Designing a minibinder against an HxlR family regulator

The target is an HxlR family transcriptional regulator from Microbacteriaceae.

Target sequence: MTITDASARRPATPADLSDTAAGFDACDAPPACDVENSEARIVRDLLSRVGDKWSLLVIRMLHEHAMRFTELHRSIDGISHRMLTQTLRNLERDGLVSRTSYPEIPPRVEYAATDLGRSLALPVLGLVEWASANHASITSARDAFDAARD

Starting binder: PRYTRNVDPQSDNPYLLLADFVLHLADELGPEALERFRRIARRLRAQGNLEAAEAVEEYLAEQ

The predicted pose of the binder on its target:
Amino acid sequence: MTITDASARRPATPADLSDTAAGFDACDAPPACDVENSEARIVRDLLSRVGDKWSLLVIRMLHEHAMRFTELHRSIDGISHRMLTQTLRNLERDGLVSRTSYPEIPPRVEYAATDLGRSLALPVLGLVEWASANHASITSARDAFDAARD
Amino acid sequence: PRYTRNVDPQSDNPYLLLADFVLHLADELGPEALERFRRIARRLRAQGNLEAAEAVEEYLAEQ
Repeated sequence: MTITDASARRPATPADLSDTAAGFDACDAPPACDVENSEARIVRDLLSRVGDKWSLLVIRMLHEHAMRFTELHRSIDGISHRMLTQTLRNLERDGLVSRTSYPEIPPRVEYAATDLGRSLALPVLGLVEWASANHASITSARDAFDAARD
Repeated sequence: PRYTRNVDPQSDNPYLLLADFVLHLADELGPEALERFRRIARRLRAQGNLEAAEAVEEYLAEQ
């Protein structure tokens, strides 16, 4: 697996927030960048699943046992049928949820979290740790930024 | 299933969404995660993020 490494940037302080990191999308580099950008896009899509509330809630509901669509829809308050359909499709495409069709009459379709989907618990714990450890610093930076824009 | 608290999906508190996910999947994390959760709970309590702190504390109390 190839990972595009942007970790060379130095830690920022609140006073230095005018420094900005270039995004992965600025790909004016030689053709070899195309392979790394494709893998970076896969990683970007997976990271967006961590930030997506419907995706996390679906994986959570599915982590202990498989569920049918209607059962899952009832268990997640406020999700629309269209949103659940799209969320399950995205999670299946990324390998975080599996879909199994049993040959019954009518056919029974069930969804379950995969080992990969459940493994998101560790990186999400890290995000919660980081956020809790840095909450005051982030709040102070936001307050200073907002005050300067008056 | 040891942790049964349900987060309101309409909540504006993304801490609760992330914490809820991790707490329900805590069995994936192994026993060393308990000390990490204790630190998180103390930080959240100290910051006044009481709803998220209570969620983590409830999980810890059941361990």

All structures here, and all verdicts on whether a mutation strengthens, weakens or maintains binding, come from computation rather than measurement.

1. The first variant puts glutamine in place of the binder's Leu18, lysine in place of Asp20 and phenylalanine in place of Arg36. Leu18 lies against target Val124, Leu127 and Val128, while the other two form salt bridges with target Arg60 and Glu129, respectively. The variant is predicted to bind far worse, and the start remains the working design. No reliable pose emerges, plausibly because a hydrophobic contact turns polar as both charge pairs go.

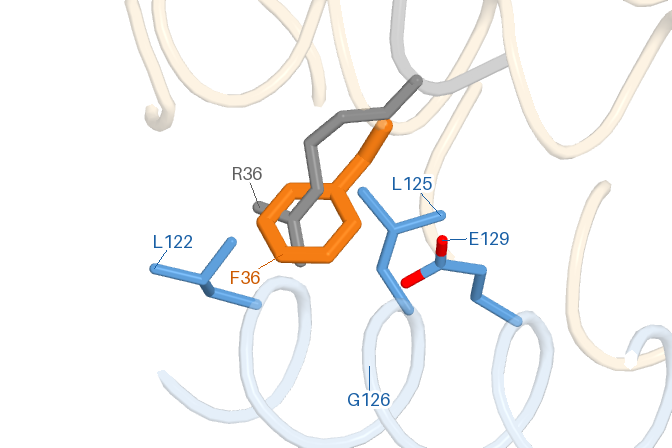
Phenylalanine (orange) in place of Arg36 (gray), with target Leu122, Leu125 and Glu129 (blue). Throughout, dashed lines are the polar contacts of just the one model drawn; the text follows the consensus of the predictions, so the two can differ.

2. Next come alanine in place of Pro9, phenylalanine in place of Leu25 and aspartate in place of Arg43. On the target, the loop proline touches Trp54, Leu57 and Asp77, the leucine Arg60, His63, Arg118 and Ala121, and the arginine Ser132 and Ala133. Predicted binding is about the same, so nothing is kept. The ring adds target Ile59, perhaps offsetting contacts the two smaller residues give up.

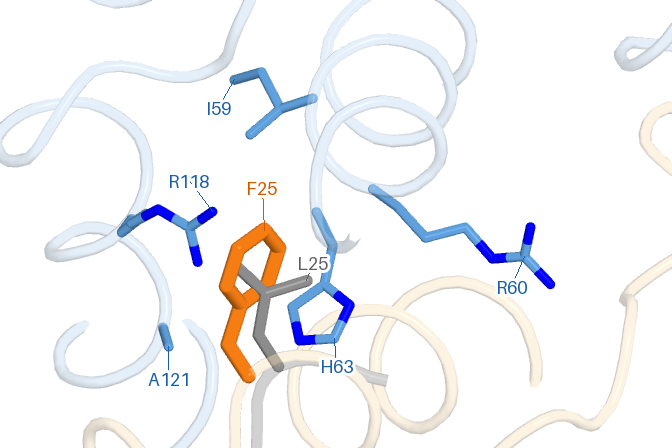
Phenylalanine in place of Leu25, with target Ile59, His63 and Arg118.

3. This variant has asparagine in place of Pro1, valine in place of Leu29 and proline in place of Arg43. Pro1 meets target Glu64, and Leu29 covers target Ala121, Leu122 and Leu125. It is predicted to bind about as well, and the working design stands. Valine retains only target Leu125 and the new proline still meets target Ser132, suggesting some latitude at both sites.

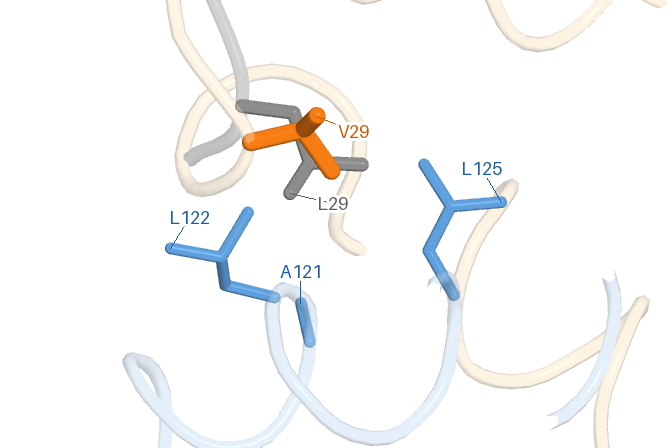
Valine in place of Leu29, with target Ala121, Leu122 and Leu125.

4. Methionine goes in place of Ala19, tryptophan in place of Phe37 and valine in place of Leu44. Phe37 rests on target Leu125; the others graze target Val128 and Ser132. The prediction hardly moves, and the mutations are dropped. Methionine gains packing against target Val128, but tryptophan finds no additional partner, and binder Asn6 and Tyr15 each lose a hydrogen bond.

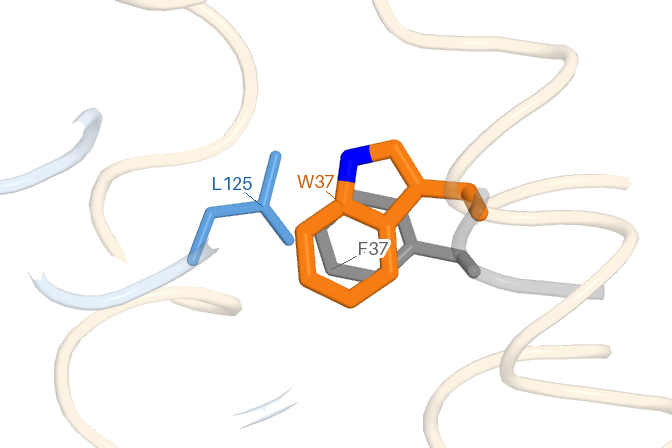
Tryptophan in place of Phe37, with target Leu125.

5. Here we have leucine in place of Phe21, lysine in place of Glu28 and phenylalanine in place of Arg43. Phe21, on the first helix, sits among target Leu56, Ile59, Leu120 and Val124, and Glu28 pairs with target Arg118. Binding is predicted to be far worse, with no convincing placement, and the variant is discarded. An underfilled hydrophobic pocket and a lysine facing arginine could both contribute.

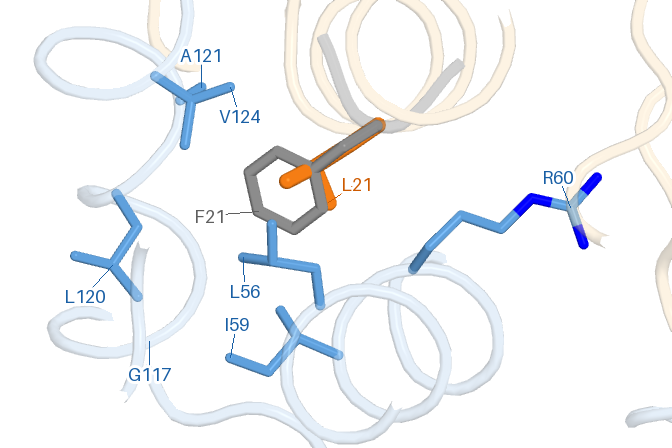
Leucine in place of Phe21, with target Leu56, Ile59, Leu120 and Val124.

6. The mutations are isoleucine in place of Leu17, glutamate in place of Asp27 and asparagine in place of Gln47. Leu17 touches target Lys53, Asp27 has no steady partner, and Gln47 meets target His135 and hydrogen bonds to the backbone of target Ser132. This variant is predicted to bind better and becomes the working design. Those contacts persist, and glutamate brushes target His63. The gain may be indirect, since binder Tyr15 and Leu44 now settle against target Val128 and Ser132, respectively.

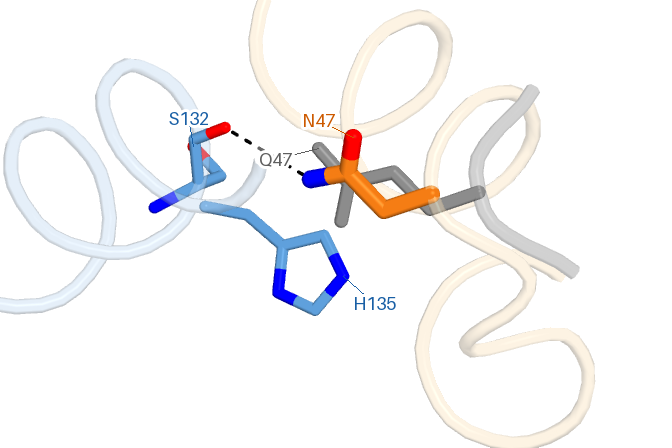
Asparagine in place of Gln47, with target Ser132 and His135.

7. Now arginine stands in place of Asp20, methionine in place of Val22 and alanine in place of Arg43. Asp20 pairs with target Arg60, and Val22 contacts target Val124 and Leu125. Predicted binding is far worse, so none is retained. There is no dependable structure to inspect, but repulsion between the new arginine and target Arg60 is a likely cause.

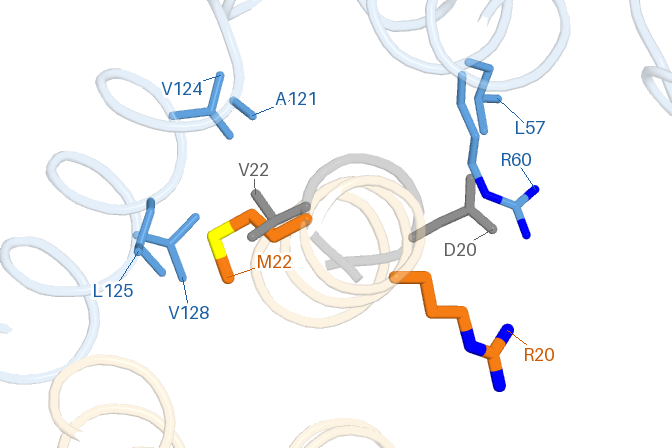
Methionine in place of Val22 and arginine in place of Asp20, with target Arg60, Val124 and Leu125.

8. This variant carries isoleucine in place of Arg2, serine in place of Gln10 and lysine in place of Leu18. Arg2 bridges to target Glu64, Gln10 skims the surface around target Lys53, and Leu18 lies on target Val124 and Val128. It is predicted to bind worse and is set aside. The salt bridge disappears and lysine keeps only target Val124, on a patch probably ill suited to charge.

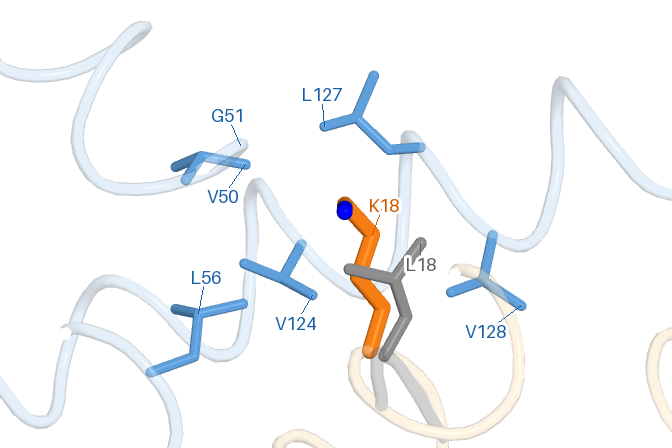
Lysine in place of Leu18, with target Val124, Leu127 and Val128.

9. Arginine goes in place of Phe21, leucine in place of Ile40 and tyrosine in place of Arg43. Phe21 fills its pocket, and Ile40, on the second helix, touches target Val128 and Glu129. The result is predicted to bind far worse and is dropped. The new arginine reaches only target Leu56, leucine loses target Glu129, and tyrosine keeps its predecessor's contacts. Charge in the hydrophobic pocket seems the largest cost.

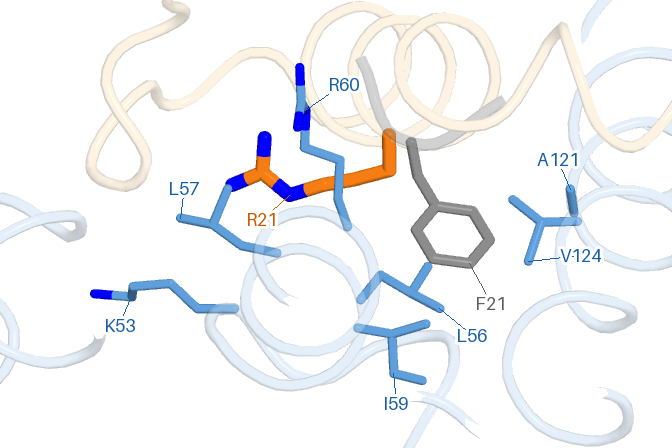
Arginine in place of Phe21, with target Leu56, Ile59 and Val124.

10. Next are valine in place of Tyr15, methionine in place of Leu25 and asparagine in place of Leu44. On the target, the tyrosine lies against Val128 and hydrogen bonds to the backbone of Ala131 and Ser132, while the leucines' partners include Arg60 and Ser132, respectively. Predicted binding is worse, leaving the working design unchanged. Valine and asparagine make no lasting contact and methionine loses target Arg60, so lost packing and hydrogen bonds probably share the blame.

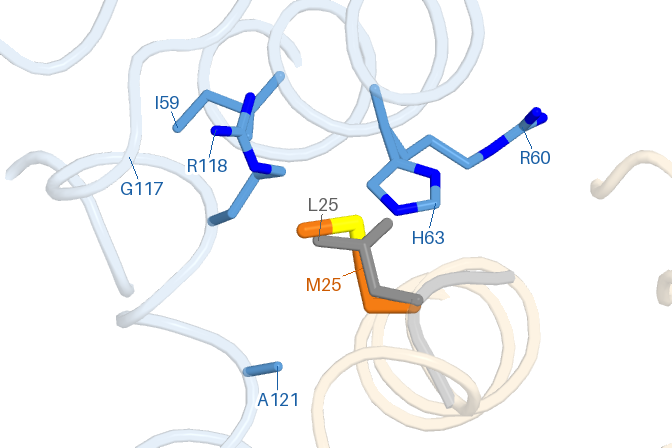
Methionine in place of Leu25, with target Arg60, His63, Arg118 and Ala121.

11. This one has isoleucine in place of Val22, arginine in place of Glu27 and isoleucine in place of Leu44. On the target, the valine meets Val124 and Leu125, the glutamate grazes His63, and the leucine touches Ser132. It is predicted to bind far worse and is not kept. Binder Ile22 adds target Val128, and the new arginine takes over the bridge to target Glu64 from binder Arg2. Binder Ile44 loses contact, as does Asn6's hydrogen bond, but these changes do not readily explain so large a drop.

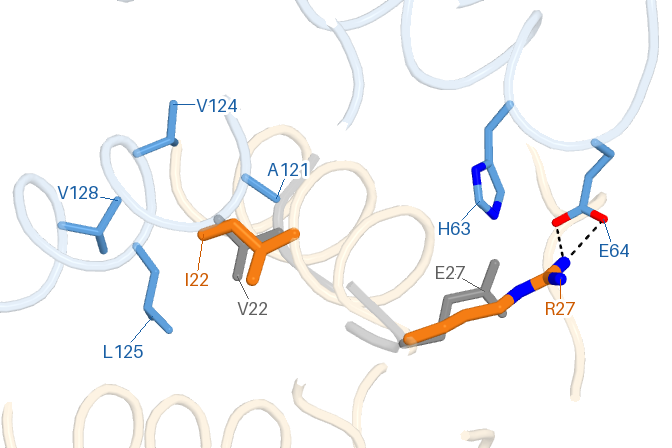
Isoleucine in place of Val22 and arginine in place of Glu27, with target Glu64, Val124 and Val128.

12. The variant puts phenylalanine in place of Val7, alanine in place of Pro9 and tyrosine in place of Ile17. Val7 brushes target Leu57 and Arg60; the other two engage target Lys53, Pro9 through a backbone hydrogen bond. Binding is predicted to be worse, and the working design stays. Tyrosine bonds to the backbone of target Gly51, but both new loop residues make little or no contact. Since an earlier variant tolerates the same alanine, the combination may be responsible.

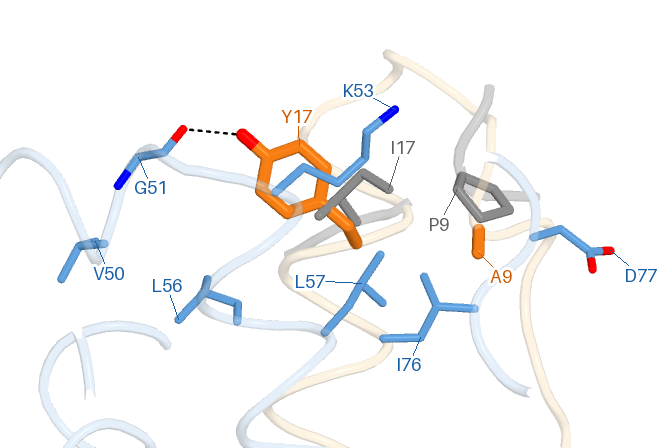
Alanine in place of Pro9 and tyrosine in place of Ile17, with target Gly51, Lys53 and Leu56.

13. Here phenylalanine is in place of Tyr15, methionine in place of Phe21 and lysine in place of Arg43. Tyr15 bonds to the target backbone and Phe21 occupies the pocket. The variant is predicted to bind far worse and is discarded. Position 15 loses its hydrogen bonds and methionine misses target Ile59, while lysine preserves the old contacts. The missing hydroxyl and pocket ring probably both matter.

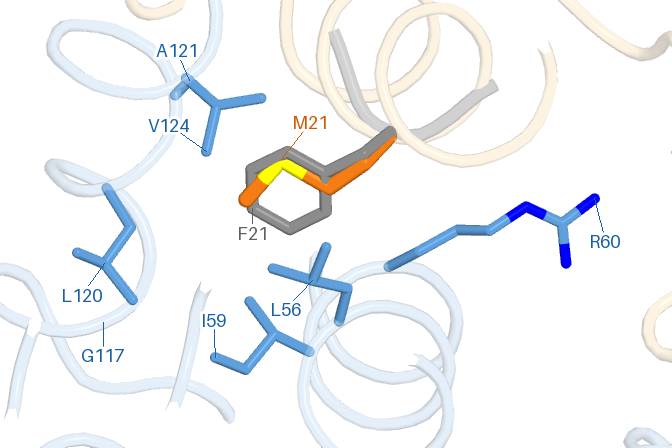
Methionine in place of Phe21, with target Leu56, Ile59, Leu120 and Val124.

14. Tyrosine comes in place of Phe21, tryptophan in place of Val22 and glutamine in place of His24. The first two sites share target Val124, while His24 leans on target Arg60 and makes a backbone hydrogen bond with target His63. With far worse predicted binding and no credible pose, the variant is dropped. A buried hydroxyl or a bulky indole may be more than this surface accommodates.

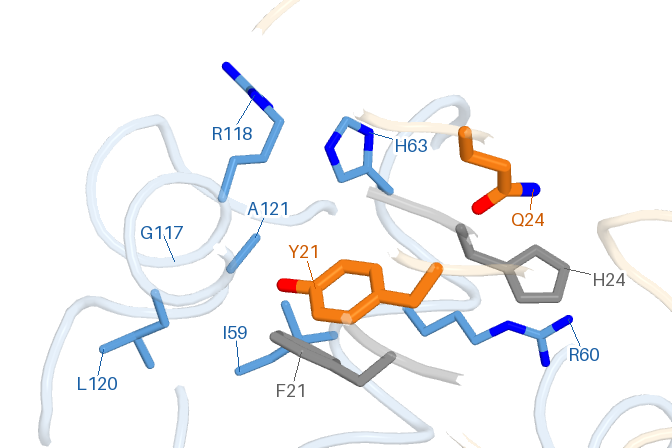
Tyrosine in place of Phe21 and glutamine in place of His24, with target Ile59, Arg60 and His63.

15. The mutations are histidine in place of Ile17, methionine in place of Val22 and asparagine in place of Arg43. Their target partners are Lys53 for the first, Val124 and Leu125 for the second, and Ser132 and Ala133 for the third. The variant is predicted to bind better and takes over as the working design. Methionine spans target Leu125 and Val128, histidine keeps target Lys53, and asparagine keeps target Ser132. Binder Arg39 also gains a salt bridge to target Glu129, which may help, though no single mutation can be credited.

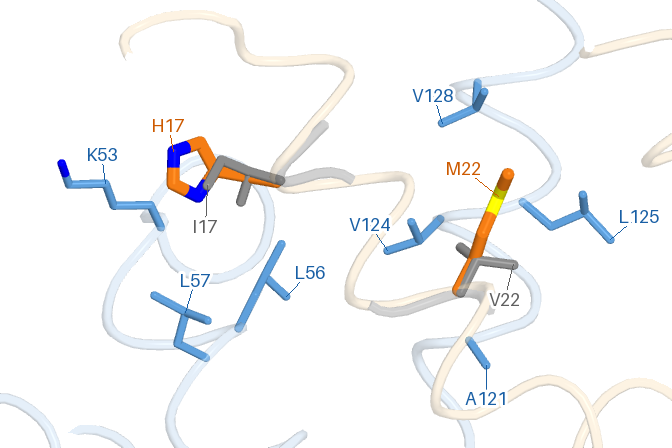
Methionine in place of Val22 and histidine in place of Ile17, with target Lys53, Leu125 and Val128.

16. Next come methionine in place of Glu27, lysine in place of Leu29 and proline in place of Arg36. Glu27 lies near the like charge of target Glu64; the others touch target Leu125, and Arg36 also pairs with target Glu129. Predicted binding is far worse, and nothing carries forward. No pose can be trusted, but proline probably disturbs the second helix as well as removing a salt bridge, and lysine would face a nonpolar patch.

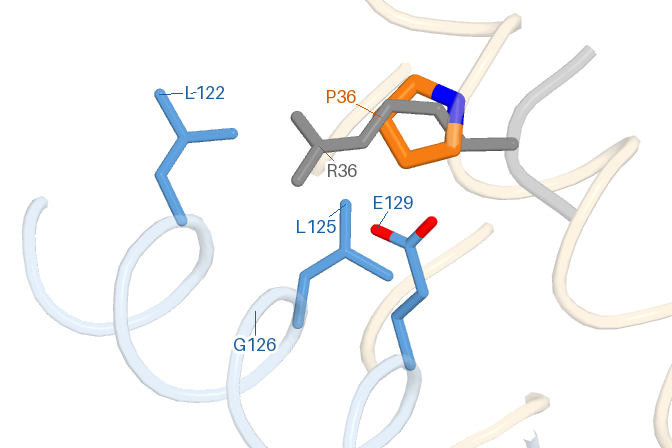
Proline in place of Arg36, with target Leu125 and Glu129.

17. This variant has glycine in place of Arg5, glutamate in place of Asn6 and valine in place of Ala19. Only Asn6 has a steady contact, a hydrogen bond to target Arg60. It is predicted to bind better, and all three enter the working design. Glutamate and valine merely graze target Arg60 and Val128. Binder Ser11 and Asp12, however, gain a backbone hydrogen bond and a salt bridge with target Lys53, suggesting that the loop settles differently.

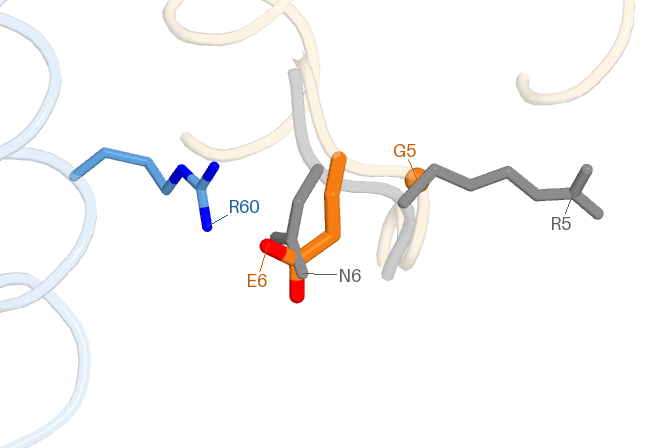
Glutamate in place of Asn6 and glycine in place of Arg5, with target Arg60.

18. Leucine returns in place of His17 and valine in place of Met22, alongside serine in place of Leu25. On the target, the histidine touches Lys53, the methionine Leu125 and Val128, and the outgoing leucine Arg60, His63, Arg118 and Ala121. The variant is predicted to bind worse and is left behind. Serine looks too short to fill its site, and binder Ser11 and Asp12 release target Lys53; the reversions may contribute too.

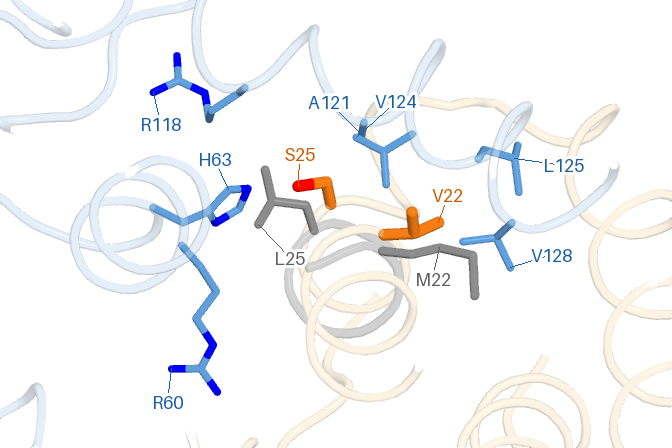
Serine in place of Leu25 and valine in place of Met22, with target His63, Arg118 and Leu125.

19. Glycine goes in place of Glu6, histidine in place of Phe21 and valine in place of Ala33. Phe21 holds the pocket, while the others lightly touch target Arg60 and Leu125. Binding is predicted to be far worse, so the working design stands. Histidine bonds to the backbone of target Leu56 but loses target Leu120 and Ala121, and the loop's backbone bonds with target Lys53 vanish. A polar ring appears a poor substitute here.

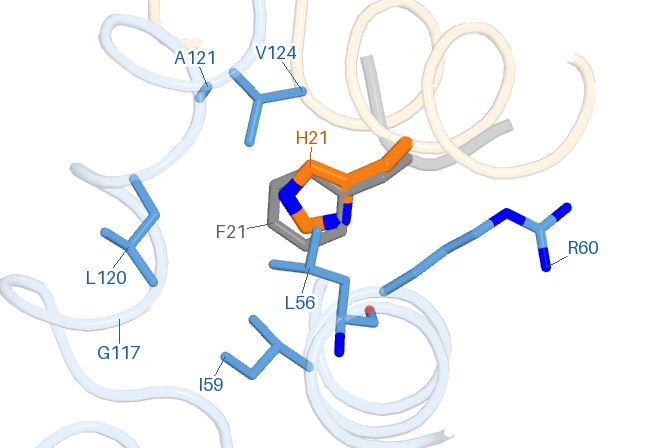
Histidine in place of Phe21, with target Leu56, Ile59, Leu120 and Ala121.

The best design is variant 17, which inherits from variants 6 and 15. It differs from the start at Gly5, Glu6, His17, Val19, Met22, Glu27, Asn43 and Asn47, and is predicted to bind far better, with a confidently modelled interface.

Final binder: PRYTGEVDPQSDNPYLHLVDFMLHLAEELGPEALERFRRIARNLRANGNLEAAEAVEEYLAEQ

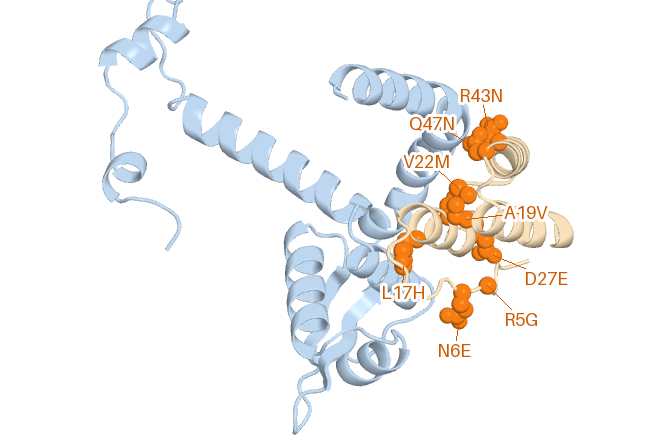
The final complex, with the target pale blue, the binder pale orange and side chains that differ from the start as orange spheres.

The predictions favor a hydrophobic face on the binder's first helix, built from Leu18, Phe21, Met22, Leu25 and Leu29. Phenylalanine looks especially suited to the pocket of target Leu56, Ile59, Leu120 and Val124: every variant replacing it is predicted to bind far worse, although each carries other mutations. Binder position 25 appears to need a large nonpolar side chain, and position 15 a tyrosine that can bond to the backbone at target Ser132.

Around this face, the models favor complementary charges: binder Asp12, Asp20 and Glu28 opposite target Lys53, Arg60 and Arg118, binder Arg2 opposite target Glu64, and binder Arg36 and Arg39 opposite target Glu129. Binder positions 17 and 43 seem more permissive, and predicted gains accompany added contacts around a preserved core. The predictions argue against polar or charged residues on the hydrophobic face, reversed charges at the salt bridges, and proline at binder position 36.